Scientist: The surface this antibody Fv covers is mostly a stretch of strands and an adjoining loop on a bacterial UPF0033 domain-containing protein.

The target is: MTQGPKVVNPDKHIDCIGLFCPMPIVKTREAMREMVLGQVLEMLSDDPGSDPDMRVWAERSGNELLEVSRARAIYRFLVRKTR

The starting design is: VH: EVQLVESGGGLVQPGGSLRLSCAASGFTFSSYLMNWVRQAPGKGLEWVGEIWDKVLSYTTHYAESVKGRFTISRDDSKNSLYLQMNSLKTEDTAVYYCARDIVYTVTAGGIKRSDFPWGQGTTVTVSS VL: DIVMTQTPLSLSVTPGQPASISCKSSQSRHEDRLAEFINWVLQKPGQSPQRLIYEASNRDSGVPDRFSGSGSGTDFTLKISRVEAEDVGVYYCMQTLTPITFGQGTKLEIK

Modelled complex:
């Protein structure tokens, strides 16, 4: 069964709760600029549009979406910087 | 195998206190929101309160009927959930269940959804 | 708080016949998303509650296909196409969008 999100010890955390499209993606891009290759970003969002948006963004940007989890109405994204 | 085992129930006088425990096993306890739910004799299910995981800052919420009297805590290192009940009233008489909230996880291997397991319950009786 | 209202509160059904339980939420700013957080729970006599349906319409593993859930907005329905003796118990709708609330429960009995 589902085991819950794996603990990856993210290198950077951003809280986008209360923000709407496109702001969670904008904040993700801004945070990634400050990161080095291989580091992991954790992003929280309560906008359900963030789920598909983060998937598209990760694919197009070439960064690795390690995990998406949701508890209640809150999504948690773990993304590894690979470009 | 997911297991939730409540303990600490018993007979207590009005105005008294009692502490319930829920021992969890078979899953990564620290990754889940946890709930207390109670059921008075012959009545329906009533949510008591919740505690969020570390990622969500261990935030707690309580039903209005218990707010200010009950405190939920957790110890992730011991896989344990707690309910401290103070200023108990006869209407707090119930079976108390702990329940693991749903987590919806998607990885490269696809979508995974948790079940919503419940413990067996522990009985609290508040009477003179 | 989102108030969940079930009807009927009691059902007595001849084996093999269908049953239907309605669950309506109070008006809410979140009603457009509520279906994602609607669950149906069965408590069989002498047992702890067990979830049957999640996200309004998806059966949990091991739940017979005679159980189906539907609904959107504020109106949700659990249907049992052919009631069997093992289906007796109390059915609750439960929302998890906000702090959990339950319907009052619907007691299903075989007549």
């Amino acid at each position: 069964m589902t085991q819950g999100p794996k603990v990856v010890n993210p290198d950077k955390h951003i809280d986008c709760i209360g923000l709407f499209c496109p702001m969670p993606i904008v904040k993700t891009r801004e945070a990634m600029r400050e990161m080095v290759l291989g580091q992991v970003l954790e992003m929280l969002s309560d906008d359900p549009g963030s789920d598909p948006d983060m998937r598209v963004w990760a694919e197009r940007s070439g960064n690795e979406l390690l995990e998406v989890s949701r508890a209640r109405a809150i999504y948690r994204f773990l993304v590894r910087k690979t470009r | 195998e997911v297991q939730l085992v409540e303990s600490g129930g018993g007979l207590v006088q009005p105005g008294g206190s009692l502490r319930l425990s829920c021992a969890a096993s078979g899953f990564t306890f620290s990754s889940y929101l946890m709930n207390w739910v109670r059921q008075a004799p012959g009545k329906g299910l009533e949510w008591v309160g919740e505690i969020w995981d570390k990622v969500l800052s261990y935030t707690t919420h309580y039903a209005e009927s218990v707010k200010g009297r009950f405190t939920i805590s957790r110890d992730d290192s011991k896989n344990s959930l707690y309910l401290q009940m103070n200023s108990l009233k006869t209407e707090d008489t119930a079976v108390y269940y702990c329940a693991r909230d749903i987590v919806y996880t998607v990885t490269a291997g696809g979508i995974k959804r948790s079940d919503f397991p419940w413990g067996q319950g522990t009985t609290v009786t508040v009477s003179s | 708080d989102i108030v969940m209202t079930q009807t009927p509160l009691s059902l007595s059904v001849t084996p093999g016949q269908p049953a239907s339980i309605s669950c309506k939420s109070s008006q809410s700013r979140h009603e457009d998303r509520l279906a994602e957080f609607i669950n149906w729970v069965l408590q069989k006599p002498g047992q702890s509650p067990q979830r049957l349906i999640y996200e309004a319409s998806n059966r949990d593993s091991g739940v017979p296909d005679r159980f189906s859930g539907s609904g959107s907005g504020t109106d949700f329905t659990l249907k049992i196409s052919r009631v069997e003796a093992e289906d007796v118990g109390v059915y609750y709708c439960m929302q998890t969008l906000t702090p959990i609330t339950f319907g009052q429960g619907t007691k299903l009995e075989i007549k």

Colleague: Numbering runs sequentially along each chain and follows no antibody scheme. All structures and outcomes here are computed predictions, so experiments might show something different.

Scientist: If we introduce light-chain F37->V in CDR-L1, should we expect an improvement?

Colleague: No, expect a decline. The phenylalanine rests against target R70, R72 and A73, and with valine the complex cannot be modelled reliably. A short, branched side chain probably cannot cover what the ring does.

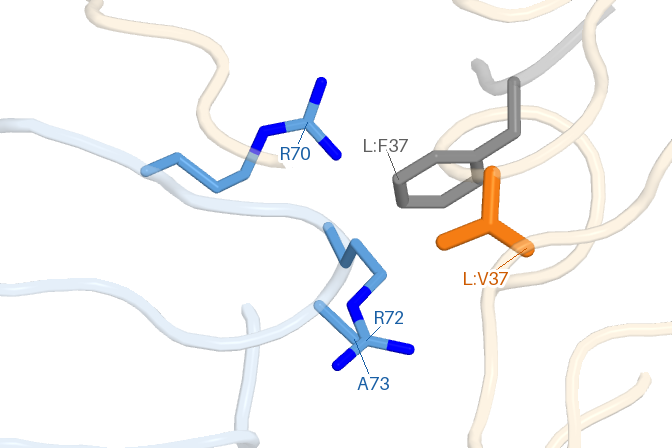
Light-chain F37->V, with the old side chain gray, the new one orange, and target R70, R72 and A73 blue. Throughout, dashed lines are the polar contacts of just the one model drawn; only those that persist from model to model count as bonds in the text.

Scientist: Quick check on light-chain I100->Q in CDR-L3: gain, loss, or wash?

Colleague: A predicted loss. Isoleucine lies against target R72, while the glutamine variant has no dependable placement. Arginine has a hydrocarbon stem beneath its charged tip, which may prefer a nonpolar neighbour.

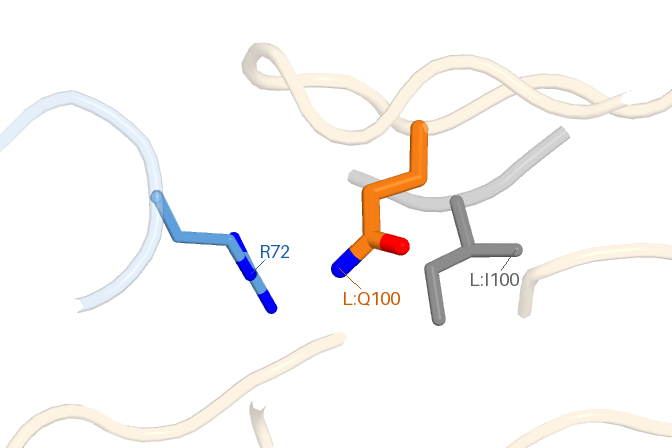
Light-chain I100->Q beside target R72.

Scientist: Is heavy-chain Y104->Q in CDR-H3 neutral for binding?

Colleague: Yes, about neutral in the predictions, so tyrosine stays. Both residues form a backbone-to-backbone hydrogen bond with target R70, and glutamine trades the ring's packing on R70 for a hydrogen bond. Heavy-chain L33 loses contact with target A71 and R72, and heavy-chain L56 with target I74. The backbone pairing may matter more here than the side chain.

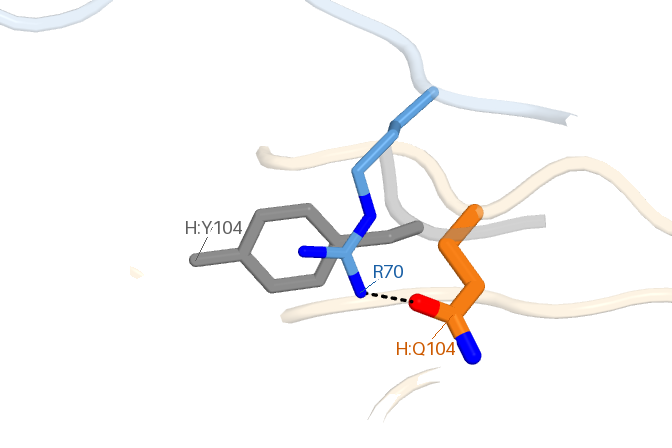
Heavy-chain Y104->Q beside target R70.

Scientist: Your verdict on light-chain E36->D in CDR-L1: a help, a hindrance, or neither?

Colleague: A predicted help, and this becomes the best design so far. Glutamate's salt bridge with target R70 gives way to a backbone hydrogen bond to the same residue. Aspartate keeps the charge on a shorter side chain, but these contacts do not readily explain the gain.

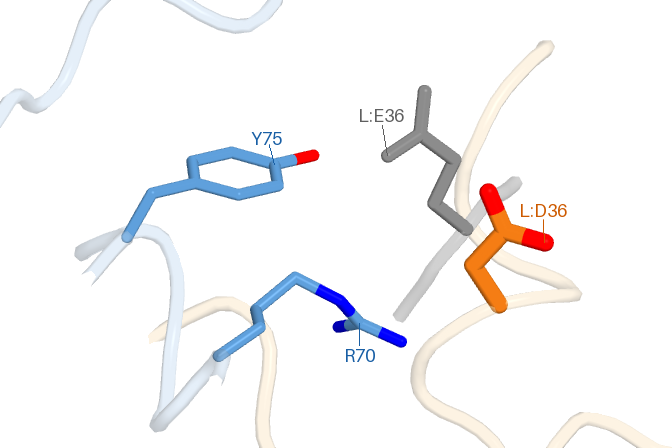
Light-chain E36->D with target R70 and Y75.

Scientist: Building on that, should light-chain F37->W improve the binder?

Colleague: No, a decline is expected. Phenylalanine here contacts target R70 and R72, and tryptophan adds A71. Light-chain L97 also reaches target A73, while light-chain D36 swaps its backbone hydrogen bond to target R70 for a salt bridge. Since both valine and tryptophan fare worse, I infer that the site suits phenylalanine's size and shape.

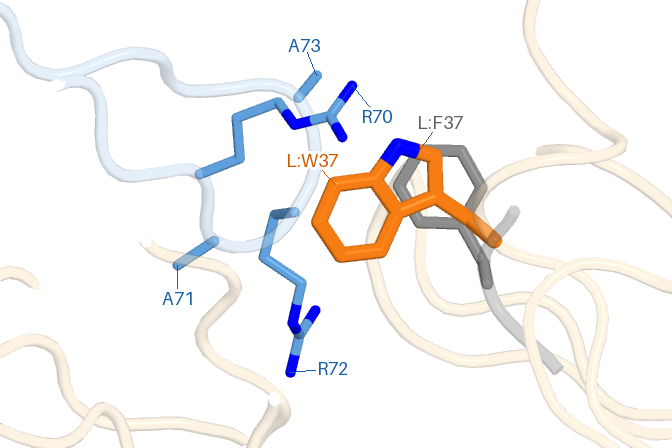
Light-chain F37->W with target R70, A71, R72 and A73.

Scientist: Light-chain T96->W in CDR-L3: gain, loss, or wash?

Colleague: A computed loss. Threonine only grazes target R72, whereas tryptophan presses against A71 and R72. The added contact does not explain a decline, though so large a ring might crowd its neighbours around that arginine.

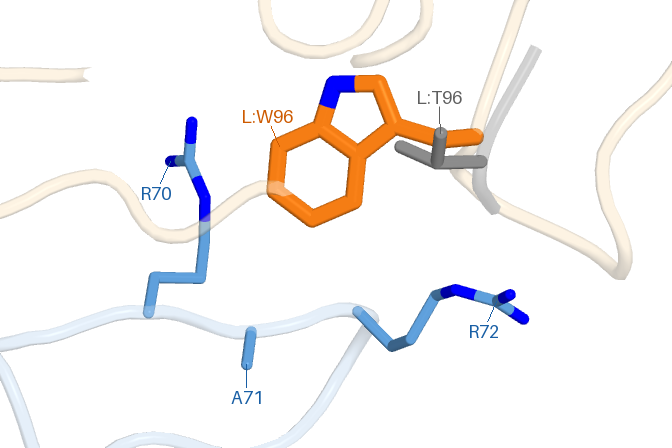
Light-chain T96->W with target R70, A71 and R72.

Scientist: Is heavy-chain V55->W in CDR-H2 a neutral replacement?

Colleague: No, it is predicted to be detrimental. Valine makes a hydrophobic contact with L44 on a target strand. Tryptophan merely skims target H13, E42, L44 and R76, which suggests it is too bulky to settle where valine does.

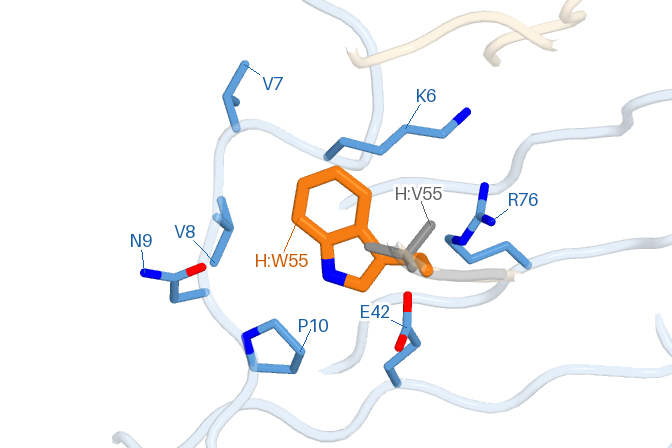
Heavy-chain V55->W, with the old binder laid onto the new pose, near target K6 through P10, E42 and R76.

Scientist: Does heavy-chain I102->S in CDR-H3 help, hinder, or do neither?

Colleague: It helps in the predictions, and joins light-chain D36 in the best design so far. Isoleucine has only glancing contact with target R70, A71 and R72, and serine with R70 and A71. Heavy-chain T105 goes from hydrogen bonding with target S69 to packing against it, and light-chain D36 loses its backbone hydrogen bond to target R70. The benefit may be indirect, with a small polar residue letting the loop sit more comfortably.

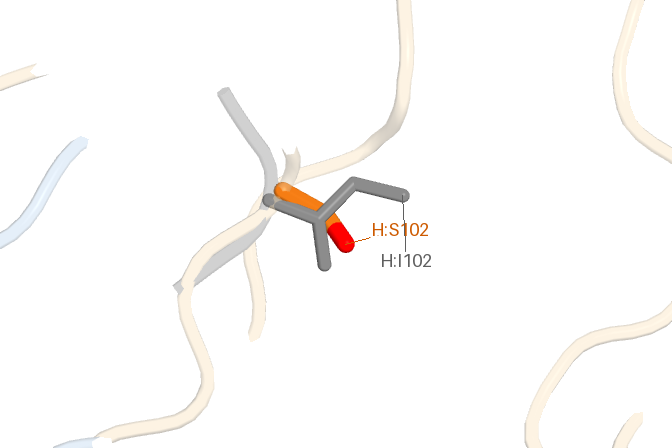
Heavy-chain I102->S, with no target residue close enough to be drawn.

Scientist: Should we expect an improvement from heavy-chain T105->A in the same loop?

Colleague: No, expect a decline. Threonine spans target E67 and S69, while alanine retains only S69. It seems too short to reach both positions along the strand.

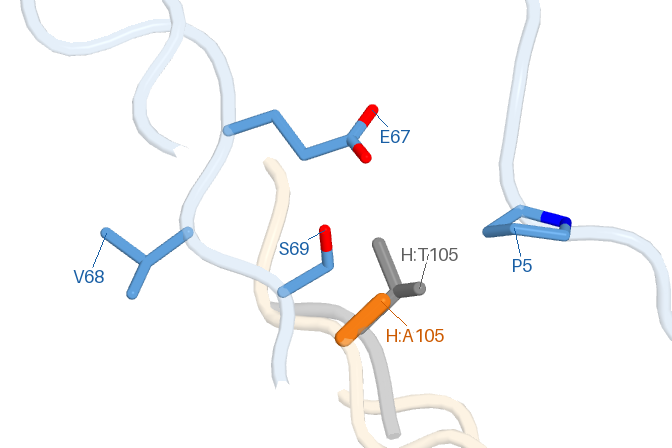
Heavy-chain T105->A with target P5, E67, V68 and S69.

Scientist: Is the step to heavy-chain S102->L a gain, a loss, or a wash?

Colleague: A predicted loss. Where serine brushes target R70 and A71, leucine leans on P5 and S69, and the binder shifts. The backbone pairing with target R70 passes from heavy-chain Y104 to V103. Heavy-chain W52 gains packing on target R72 as heavy-chain D101 loses it, and heavy-chain L56 leaves target I74. With isoleucine and leucine both behind serine, hydrophobic bulk appears unwelcome here.

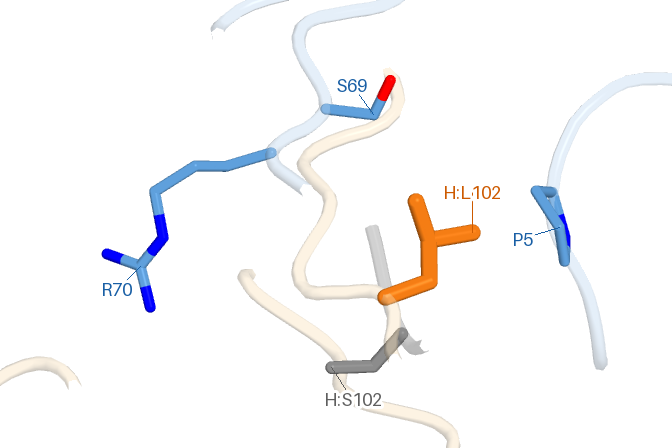
Heavy-chain S102->L, with the old binder laid onto the new pose, near target P5, S69 and R70.

Scientist: Is heavy-chain V55->T neutral as far as binding goes?

Colleague: Yes, it is modelled as roughly neutral, and valine stays. Threonine gives up valine's contact with target L44 but lies against target R76 and hydrogen bonds to it. The two side chains are similar in shape, and one interaction plausibly offsets the other.

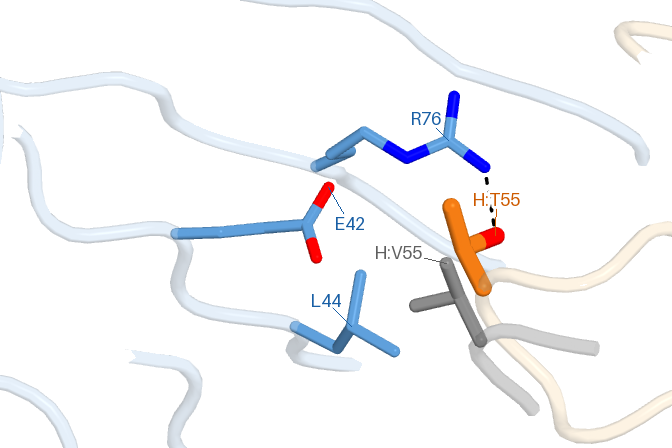
Heavy-chain V55->T with target E42, L44 and R76.

Scientist: What is your verdict on heavy-chain D101->K in CDR-H3?

Colleague: A large predicted hindrance. Aspartate sits against target R72 and forms a salt bridge with it, whereas the lysine variant yields no trustworthy arrangement. Reversing the charge likely turns attraction into repulsion.

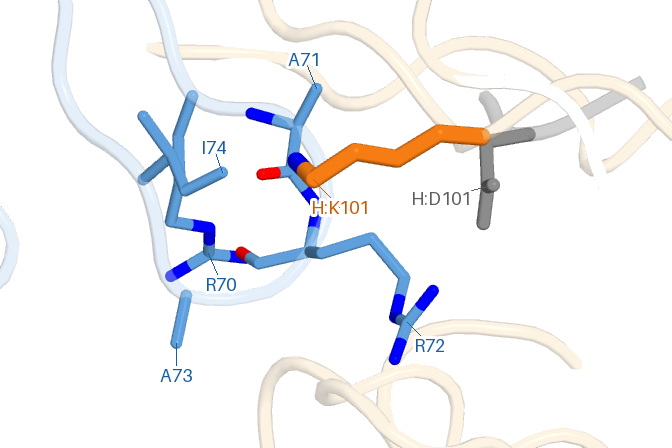
Heavy-chain D101->K, with the variant laid onto the earlier design's pose, near target R70 through I74.

Scientist: Would heavy-chain D101->Y improve the binder?

Colleague: No, expect a steep decline. Tyrosine contacts target A71 and R72, but the salt bridge is gone and the binder moves. Heavy-chain W52 and light-chain P99 gain contact with target R72, while light-chain T96 loses a backbone hydrogen bond to it. Heavy-chain L56 and T107 leave target I74 and E67, respectively. Packing apparently cannot substitute for the negative charge.

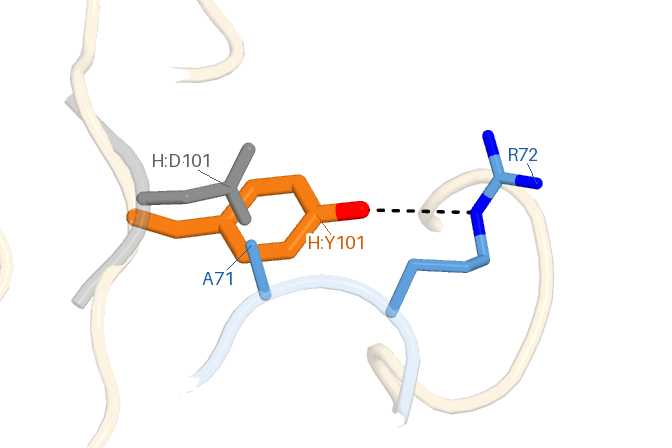
Heavy-chain D101->Y, with the old binder laid onto the new pose, near target A71 and R72.

Scientist: Quick check on heavy-chain D101->E: gain, loss, or wash?

Colleague: A predicted gain, carried into the best design so far. Glutamate preserves both the packing and the salt bridge with target R72, and heavy-chain W52 now meets target A71 and R72. The longer acid may hold the charge pair while letting that ring come closer.

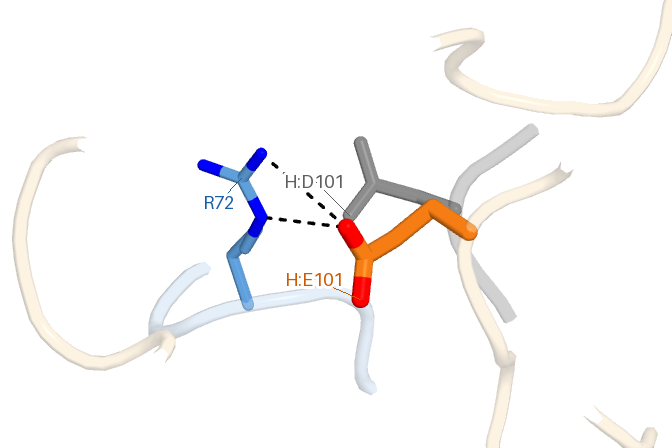
Heavy-chain D101->E beside target R72.

Scientist: Is light-chain D36->E a neutral replacement?

Colleague: Yes, about neutral as computed, so aspartate stays. It scarcely reaches target R70 in this design, and glutamate restores the salt bridge without a clear benefit. Aspartate's earlier advantage therefore seems to depend on the surrounding residues.

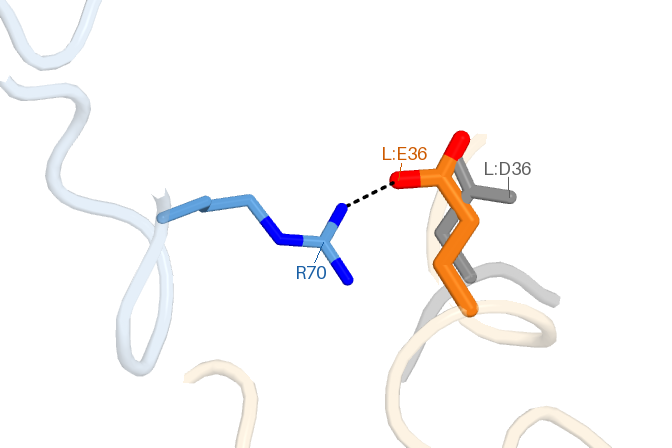
Light-chain D36->E beside target R70.

Scientist: Which design comes out best overall?

Colleague: The one combining light-chain E36->D with heavy-chain I102->S and D101->E. It is predicted to be far better than the start, with moderate confidence in the modelled interface.

Its sequence is: VH: EVQLVESGGGLVQPGGSLRLSCAASGFTFSSYLMNWVRQAPGKGLEWVGEIWDKVLSYTTHYAESVKGRFTISRDDSKNSLYLQMNSLKTEDTAVYYCARESVYTVTAGGIKRSDFPWGQGTTVTVSS VL: DIVMTQTPLSLSVTPGQPASISCKSSQSRHEDRLADFINWVLQKPGQSPQRLIYEASNRDSGVPDRFSGSGSGTDFTLKISRVEAEDVGVYYCMQTLTPITFGQGTKLEIK

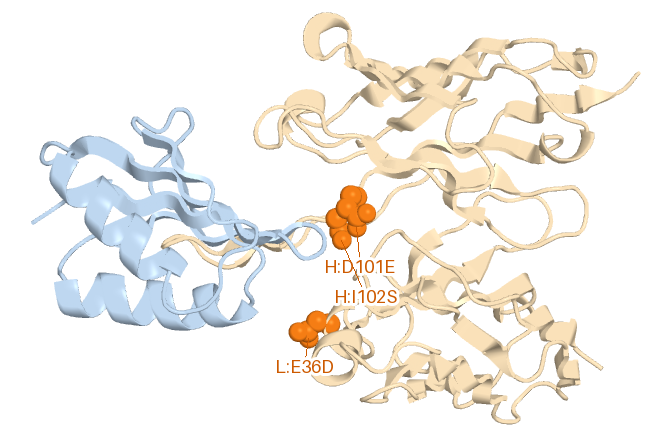
The whole final complex, with the target pale blue, the binder pale orange, and side chains that differ from the start as orange spheres.

Scientist: What does this target want from a binder?

Colleague: The predictions favor surrounding target R72 with negative charge and well-fitted packing. Heavy-chain E50 and E101 supply salt bridges and heavy-chain N35 a hydrogen bond, while heavy-chain L33 and W52 and light-chain F37 and I100 lie against it. Heavy-chain position 101 calls for an acid, preferably glutamate. Among the residues tried, phenylalanine suits light-chain 37 and isoleucine light-chain 100.

Along the neighbouring strand, they favor backbone pairing of heavy-chain 104 and 106 with target R70 and V68, with a small serine at heavy-chain 102 and threonine rather than alanine at heavy-chain 105. Light-chain E55 balances the charge of target R70. There is latitude for tyrosine or glutamine at heavy-chain 104, valine or threonine at heavy-chain 55, and, in the final design, either acid at light-chain 36.

Above all, the predictions argue against removing or reversing the charge at heavy-chain 101. They also disfavor hydrophobic bulk at heavy-chain 102 and tryptophan at heavy-chain 55 or light-chain 37 and 96, even where it touches more of the target.